Engineer: The target is a DUF4286 domain-containing protein from Bacteroidales: MIVYNTTFHAHNDAVERFLEWLRAEYIPKATVDGRLSEPRLTLVLNAEESDGRNYSLQFRASDVDTLRAWYEEVGDDLVEEMAKRFGHQVAGFSTLLEEVDL

The starting nanobody, numbered sequentially along its chain, is: QVQLVESGGGLVQAGGSLRLSCAASERTIFIKGMGWFRQAPGKEREFVAAIKWKDNSTDYADSVKGRFTISRDNNKNTISLQMNSLKPEDTAVYYCAAIIGEPFRGGGVDELHWGQGTQVTVSS

Predicted complex (target, then binder):
Amino acid sequence: MIVYNTTFHAHNDAVERFLEWLRAEYIPKATVDGRLSEPRLTLVLNAEESDGRNYSLQFRASDVDTLRAWYEEVGDDLVEEMAKRFGHQVAGFSTLLEEVDL
Amino acid sequence: QVQLVESGGGLVQAGGSLRLSCAASERTIFIKGMGWFRQAPGKEREFVAAIKWKDNSTDYADSVKGRFTISRDNNKNTISLQMNSLKPEDTAVYYCAAIIGEPFRGGGVDELHWGQGTQVTVSS
Repeated sequence: MIVYNTTFHAHNDAVERFLEWLRAEYIPKATVDGRLSEPRLTLVLNAEESDGRNYSLQFRASDVDTLRAWYEEVGDDLVEEMAKRFGHQVAGFSTLLEEVDL
Repeated sequence: QVQLVESGGGLVQAGGSLRLSCAASERTIFIKGMGWFRQAPGKEREFVAAIKWKDNSTDYADSVKGRFTISRDNNKNTISLQMNSLKPEDTAVYYCAAIIGEPFRGGGVDELHWGQGTQVTVSS
């Protein structure tokens, strides 16, 4: 299983609007076809707070090929929509993780 | 780091054919496009062909239209360049290039990556 993690920095004046958009639009659209599942949104703690807050949003995917197909067909458009809505008030960085058996 | 691995270069007589391949690492997700450039000795690097990931649209330099075909393996991060009817003026080092997006980073963060190049030599 692959974990698709994105850590977002949202400026203080956009945090509420961003979280609302994630819940109402981004997450439903990202998961509707089942290629991404198990959304998990967390606040990053212990950061020096300045002009915003950091959030981690994770999804699970069965493998890298599934995630790549999803990104090409769905994800790229969602990234573009986020940029149009929030501009410089929200930015993020994505990390691909592989689950390791315990 | 994105790594581009090229293959298929070599020596061929005029009128012949070669097929170049380029593969990006299988873990590379955010490709926006890939293509080929070439550089002959003493000349500037010039565009040859490209394919966009979003819609698979292709673009070619005028000098290669009708002779060269770029293609993508839909299930892999791999492109090919079929080069037919080769001419001595096609002699160059051919470079694979990829544009890799950084989702959510905002403006100007797409990164251009280059392969090591592969020599194509067309003898008369």

Analyst: All structures and effects on binding described here come from a prediction model, not from laboratory measurement.

Engineer: The first step is Pro103→Ile in the binder's CDR3, where proline rests against target Tyr71 and Val79. What happens?

Analyst: It is predicted to be neutral, so the starting design stays. The binder shifts, bringing Ile103 onto target Phe93. Its CDR1 gains some contacts and loses others, which may even out.

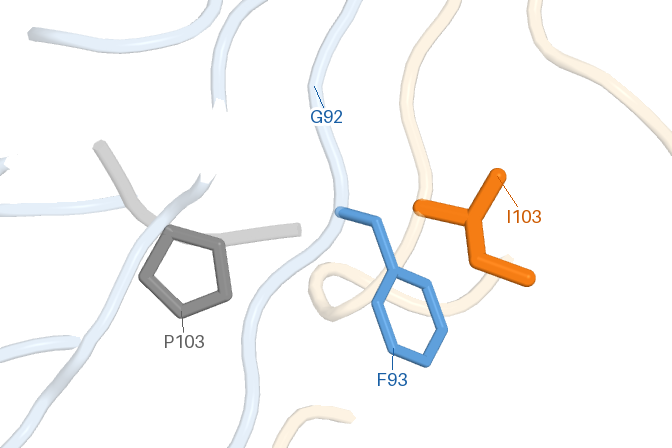
Pro103→Ile near target Gly92 and Phe93, with the old binder laid onto the new pose, the old side chain gray, the new one orange and target residues blue. Each close-up shows one of several predicted models, with close polar atoms joined by dashes; only those that persist from model to model count as bonds in the text.

Engineer: What about Arg105→Ile? This CDR3 arginine lies against target Phe93.

Analyst: That is computed to be unfavorable. The binder has no reliable placement, so there are no new contacts to explain why.

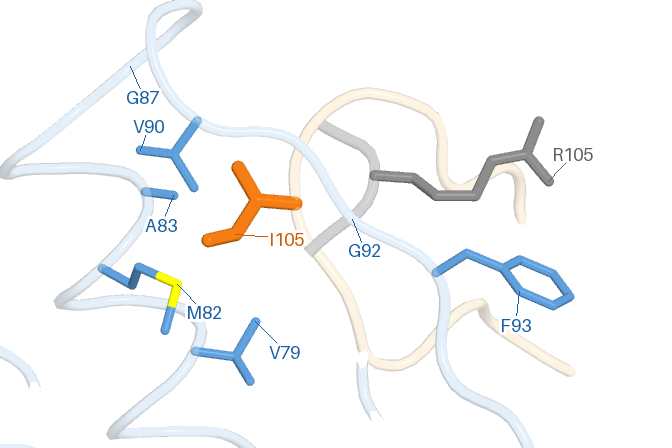
Arg105→Ile, with target residues including Met82, Gly92 and Phe93.

Engineer: In CDR2, Trp53 leans on target Glu72 and hydrogen-bonds to it. How does Trp53→Met fare?

Analyst: It is predicted to be helpful and gives the best design so far. Methionine only grazes Glu72, while binder Glu26 gains a salt bridge to target Arg68, though some like charges also draw closer. A slimmer, flexible side chain may let the neighboring loops settle better.

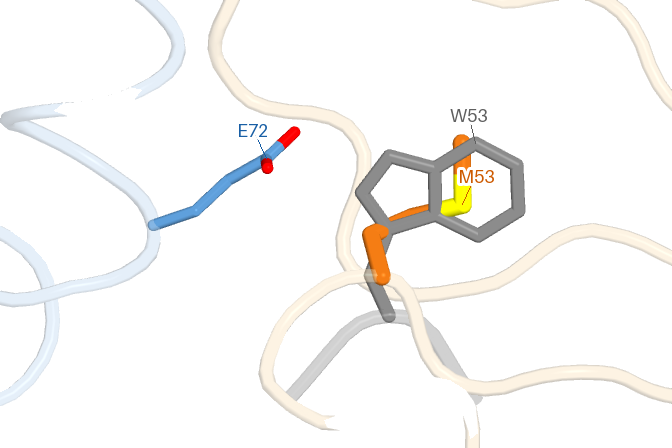
Trp53→Met beside target Glu72.

Engineer: Keeping Met53, what about Arg27→Val with Ile29→Glu in CDR1? Arg27 now brushes target Val64 and Leu96, and Ile29 nestles against target Leu67, Arg68 and Leu96.

Analyst: The pair is predicted to be very harmful, leaving no dependable binding arrangement. A charge among those leucines is a plausible cause, but this step cannot separate the edits.

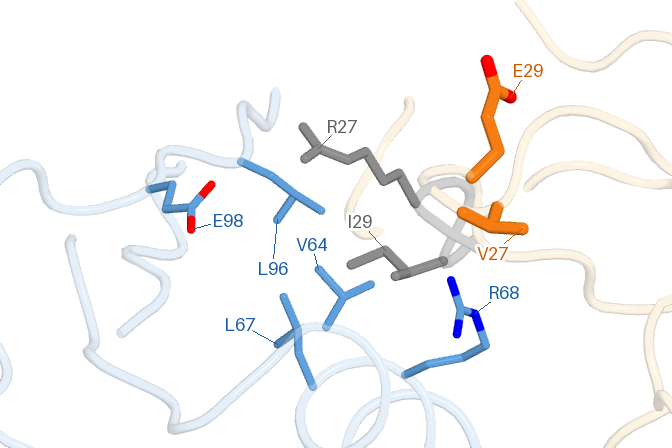
Arg27→Val and Ile29→Glu with target Val64, Leu67, Arg68, Leu96 and Glu98.

Engineer: And Phe30→Leu? That CDR1 ring sits against target Tyr4, Tyr71 and Ser94.

Analyst: This is computed to be strongly unfavorable, and the binder's position becomes uncertain. Leucine is hydrophobic too, but probably cannot replace a broad, flat ring against the tyrosines.

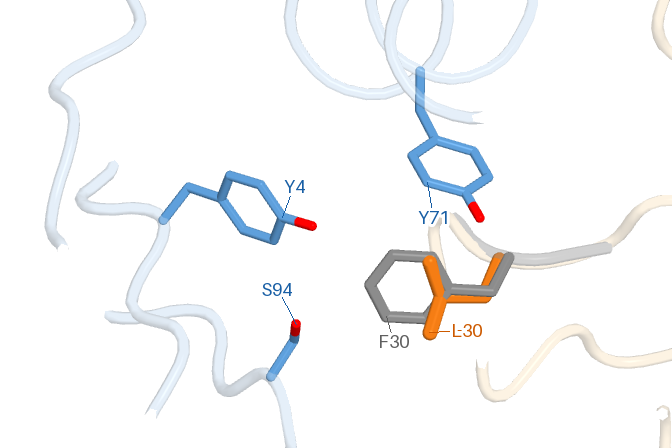
Phe30→Leu with target Tyr4, Tyr71 and Ser94.

Engineer: What does Arg27→Ser do, given the arginine's light contact with target Val64 and Leu96?

Analyst: It is predicted to be harmless, with no gain to carry forward. Serine skims Leu96, and binder Asn77 meets target Arg68. The long, charged side chain seems dispensable.

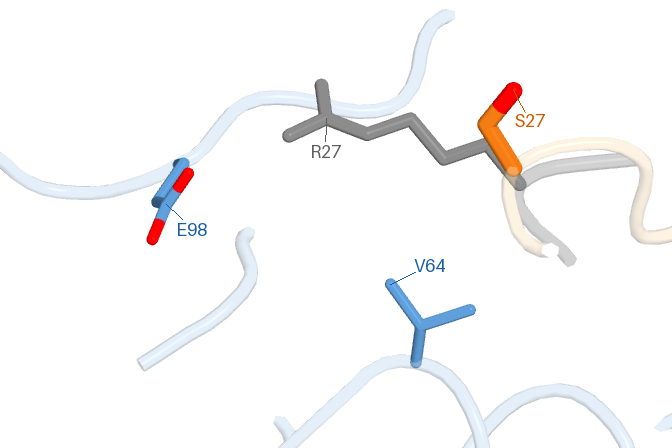
Arg27→Ser near target Val64 and Glu98.

Engineer: Lys54 in CDR2 forms a salt bridge with target Asp77. Does Lys54→Arg matter?

Analyst: The swap is computed to be neutral, so lysine stays. Arginine keeps the bridge, suggesting that either positive group serves. Elsewhere, binder Arg105 gains a backbone hydrogen bond with target Gly92.

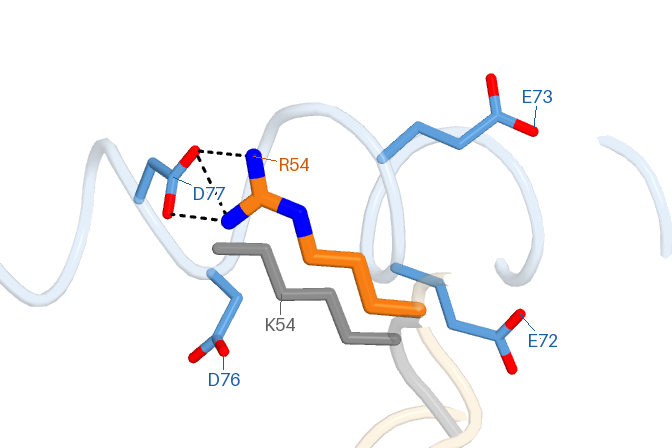
Lys54→Arg with target Glu72, Glu73, Asp76 and Asp77.

Engineer: How about Ile29→Tyr, where isoleucine fits against target Leu67, Arg68 and Leu96?

Analyst: Tyrosine is predicted to be harmful, with no convincing placement of the binder. Its large ring and polar tip may fit poorly where a compact hydrocarbon sits.

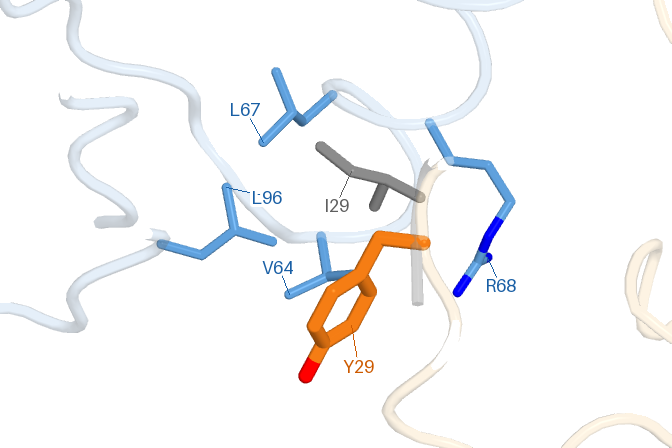
Ile29→Tyr with target Val64, Leu67, Arg68 and Leu96.

Engineer: In the best design so far, Arg105 only grazes target Gly92. What follows from Arg105→Asn?

Analyst: It is predicted to be harmless and is not kept. Asparagine makes the same faint contact. This position may prefer polar side chains to isoleucine, although that earlier edit was made before Met53 was present.

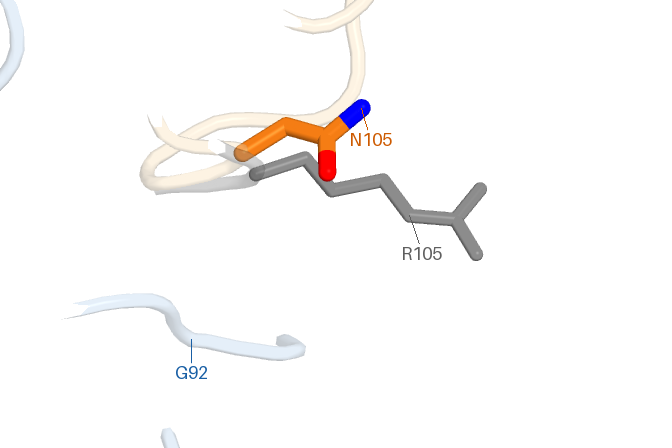
Arg105→Asn beside target Gly92.

Engineer: And Ile29→Asp, at the contact with target Leu67, Arg68 and Leu96?

Analyst: That is computed to be highly unfavorable, and no trustworthy complex emerges. Despite the nearby arginine, a short, charged side chain probably sacrifices hydrophobic packing and is costly to withdraw from water.

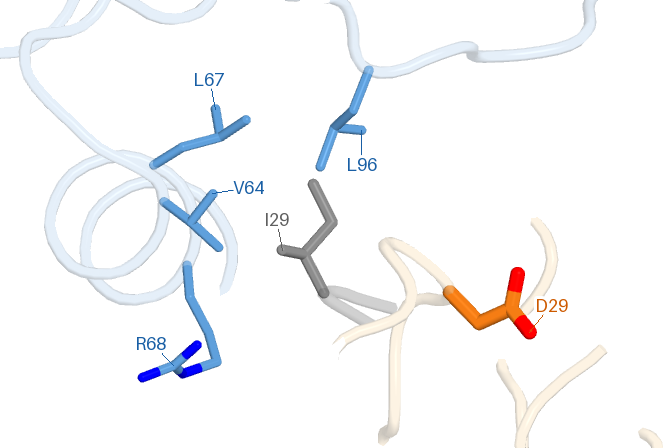
Ile29→Asp, with the variant laid onto the earlier design's pose, near target Val64, Leu67, Arg68 and Leu96.

Engineer: Arg27→Lys keeps the charge at the glancing contact with target Val64 and Leu96. What is the result?

Analyst: The edit is predicted to be neutral, and arginine remains. Lysine brushes the same residues, again suggesting that the arginine contributes little of its own.

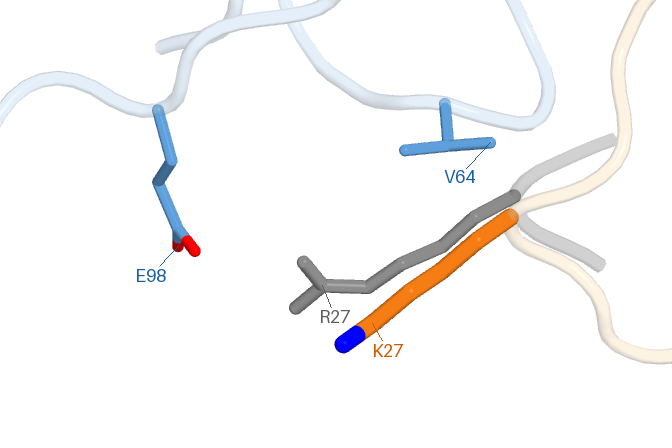
Arg27→Lys near target Val64 and Glu98.

Engineer: Phe104 in CDR3 lies among target Thr6, Phe8, Tyr26, Val79, Met82 and Gly92, with a backbone-to-backbone hydrogen bond to that glycine. What about Phe104→Ser?

Analyst: It is predicted to be harmless, though not adopted. The ring's packing disappears, but the backbone bond survives. Binder Ile29, Lys32 and Pro103 gain contacts with target Tyr71, Asp76 and Gly92, respectively, which may compensate.

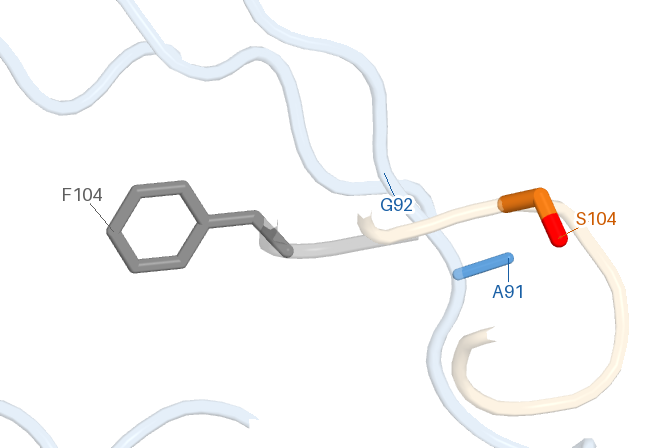
Phe104→Ser near target Ala91 and Gly92, with the old binder laid onto the new pose.

Engineer: And Phe104→Trp, in that same largely hydrophobic pocket?

Analyst: It is computed to be neutral, so phenylalanine stays. Tryptophan keeps the packing and hydrogen-bonds to target Tyr4 and Ser94, while the backbone bond to target Gly92 passes to binder Arg105. The pocket appears to tolerate very different sizes.

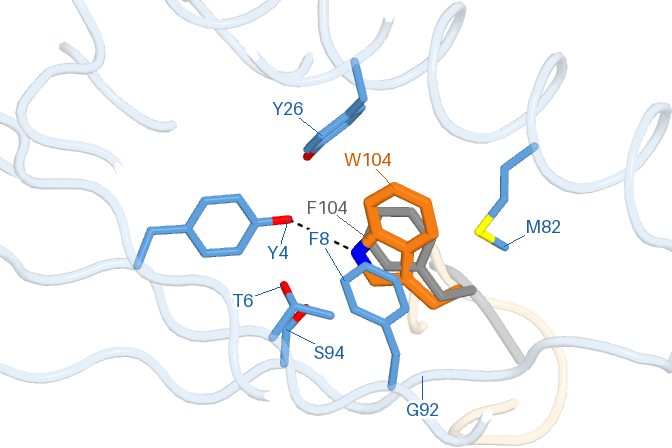
Phe104→Trp among target Tyr4, Thr6, Phe8, Tyr26, Met82, Gly92 and Ser94.

Engineer: The next step pairs Ile29→Thr with Gly101→Lys. Ile29 contacts target Leu67, Arg68 and Leu96, while Gly101 in CDR3 just reaches target Tyr71. How do they fare?

Analyst: Together they are predicted to be very harmful, leaving the binding geometry unresolved. Added polarity at position 29 would fit the earlier losses, but the lysine could also be responsible.

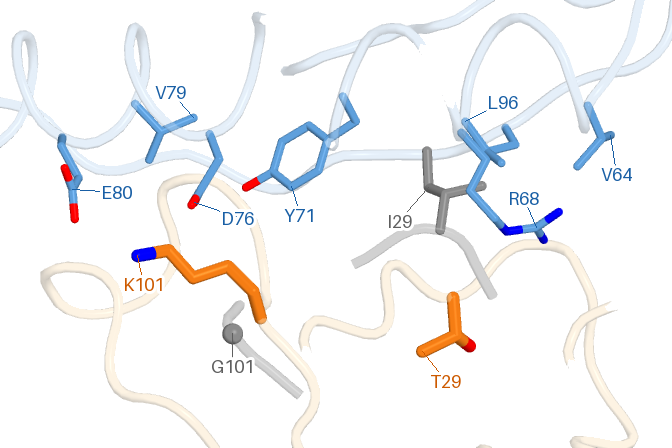
Ile29→Thr and Gly101→Lys, with target residues including Arg68, Tyr71, Asp76 and Leu96.

Engineer: Gly106 in CDR3 has a faint contact with target Ala91. What does Gly106→Phe bring?

Analyst: Its computed effect is neutral, and glycine is retained. The ring rests on target Ala83, perhaps too small a surface to add much.

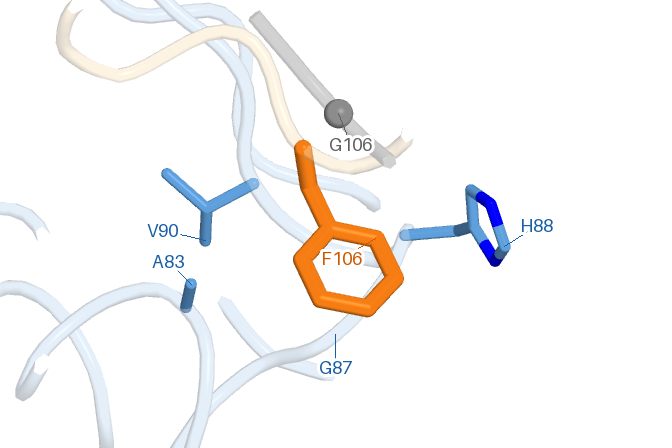
Gly106→Phe with target Ala83, Gly87, His88 and Val90.

Engineer: What about Thr28→Asp in CDR1, where threonine skims target Arg68?

Analyst: This is computed to be favorable and joins Met53 in the best design so far. Aspartate still only skims Arg68, and binder Phe104 loses contact with target Tyr26. Attraction to the arginine is possible, but the contacts do not explain the gain.

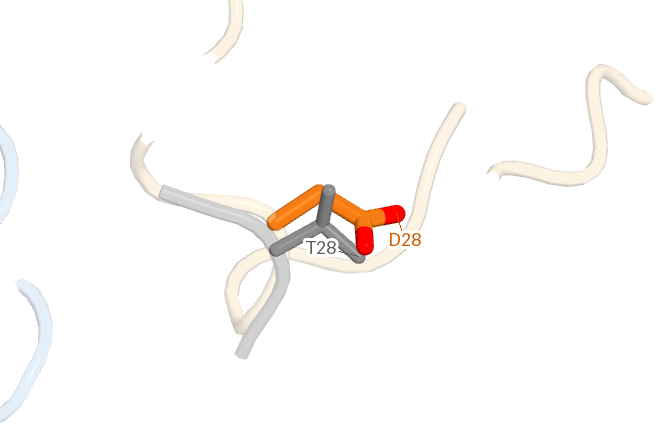
Thr28→Asp, with no target residue close enough to be drawn.

Engineer: Binder Met53 now rests against target Glu72. What happens with Met53→Trp?

Analyst: The reversal is predicted to be harmful, so methionine stays. Tryptophan also rests on Glu72, leaving the cause unclear, but the swaps in both directions agree on the preference.

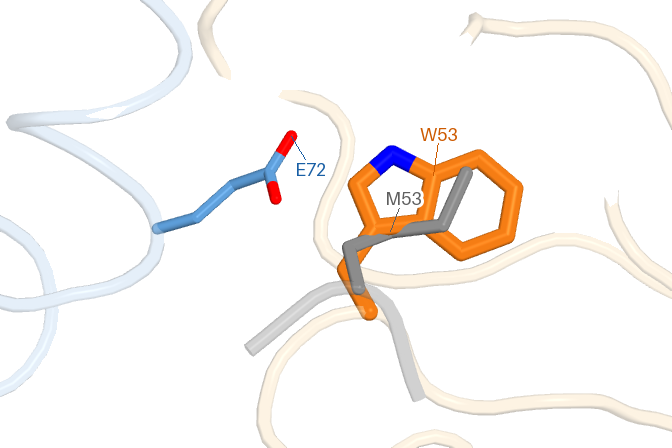
Met53→Trp beside target Glu72.

Engineer: And Gly101→Val? The glycine's backbone currently hydrogen-bonds to target Tyr71.

Analyst: Valine is predicted to be helpful and is carried forward. It has no persistent target contact, but binder Phe104 regains its contact with target Tyr26. Because valine restricts the backbone more than glycine does, it may act by steadying CDR3.

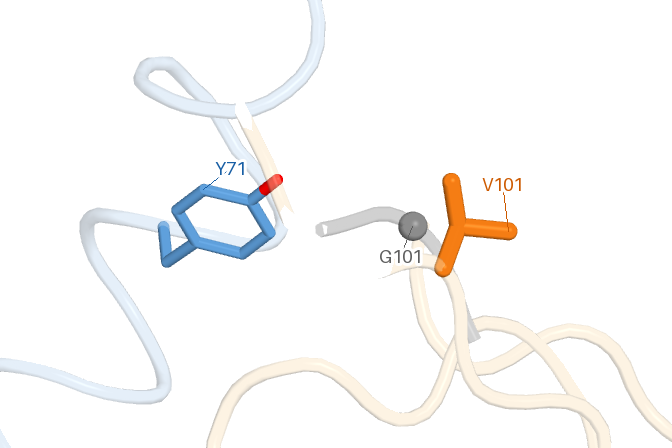
Gly101→Val near target Tyr71.

Engineer: What about Arg27→Val with Gly106→Asp? Arg27 lightly touches target Val64, Leu96 and Glu98, and Gly106 now has no lasting target contact.

Analyst: The combination is computed to be favorable, and both edits are kept. Val27 settles against target Val64, Asp106 lies against target His88 and hydrogen-bonds to it, and binder Asn75 gains a hydrogen bond to the backbone of target Asp65. Either edit could supply the benefit. Val27's presence here also suggests that Glu29 was the problem in the earlier pair.

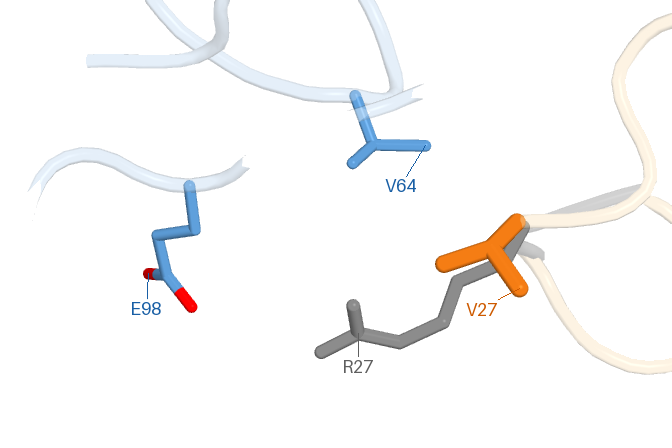
Arg27→Val near target Val64 and Glu98.

Engineer: Which design is best overall?

Analyst: The one carrying Arg27→Val, Thr28→Asp, Trp53→Met, Gly101→Val and Gly106→Asp. It has a confidently modelled interface and is computed to be far more favorable than the start: QVQLVESGGGLVQAGGSLRLSCAASEVDIFIKGMGWFRQAPGKEREFVAAIKMKDNSTDYADSVKGRFTISRDNNKNTISLQMNSLKPEDTAVYYCAAIIVEPFRDGGVDELHWGQGTQVTVSS

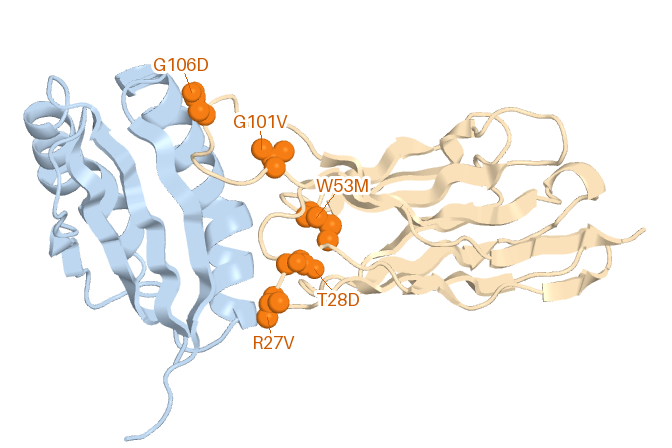
The whole final complex, with the target pale blue, the binder pale orange and side chains that differ from the start as orange spheres.

Engineer: What does this target want from a binder?

Analyst: The predictions favor a closely fitted hydrophobic CDR1, with Ile29 against target Leu67, Arg68 and Leu96, and aromatic Phe30 against target Tyr4, Tyr71 and Ser94. Complementary charges surround these anchors: binder Glu26, Lys32, Lys54, Arg72 and Lys76 pair with target Arg68, Asp76, Asp77, Glu72 and Asp65, respectively. In CDR3, Pro103 covers target Tyr71 and Val79, and Phe104 fills a pocket. Serine or tryptophan does about as well at 104, with the loop bonded to the backbone of target Gly92 in each case.

The predicted gains come from binder positions with modest contacts: flexible methionine at 53, acidic aspartate at 28, branched valine at 101, and hydrophobic valine at 27 together with hydrogen-bonding aspartate at 106. The predictions argue against charge or a bulky ring at 29, leucine at 30, tryptophan at 53 and isoleucine at 105, as well as threonine at 29 combined with lysine at 101.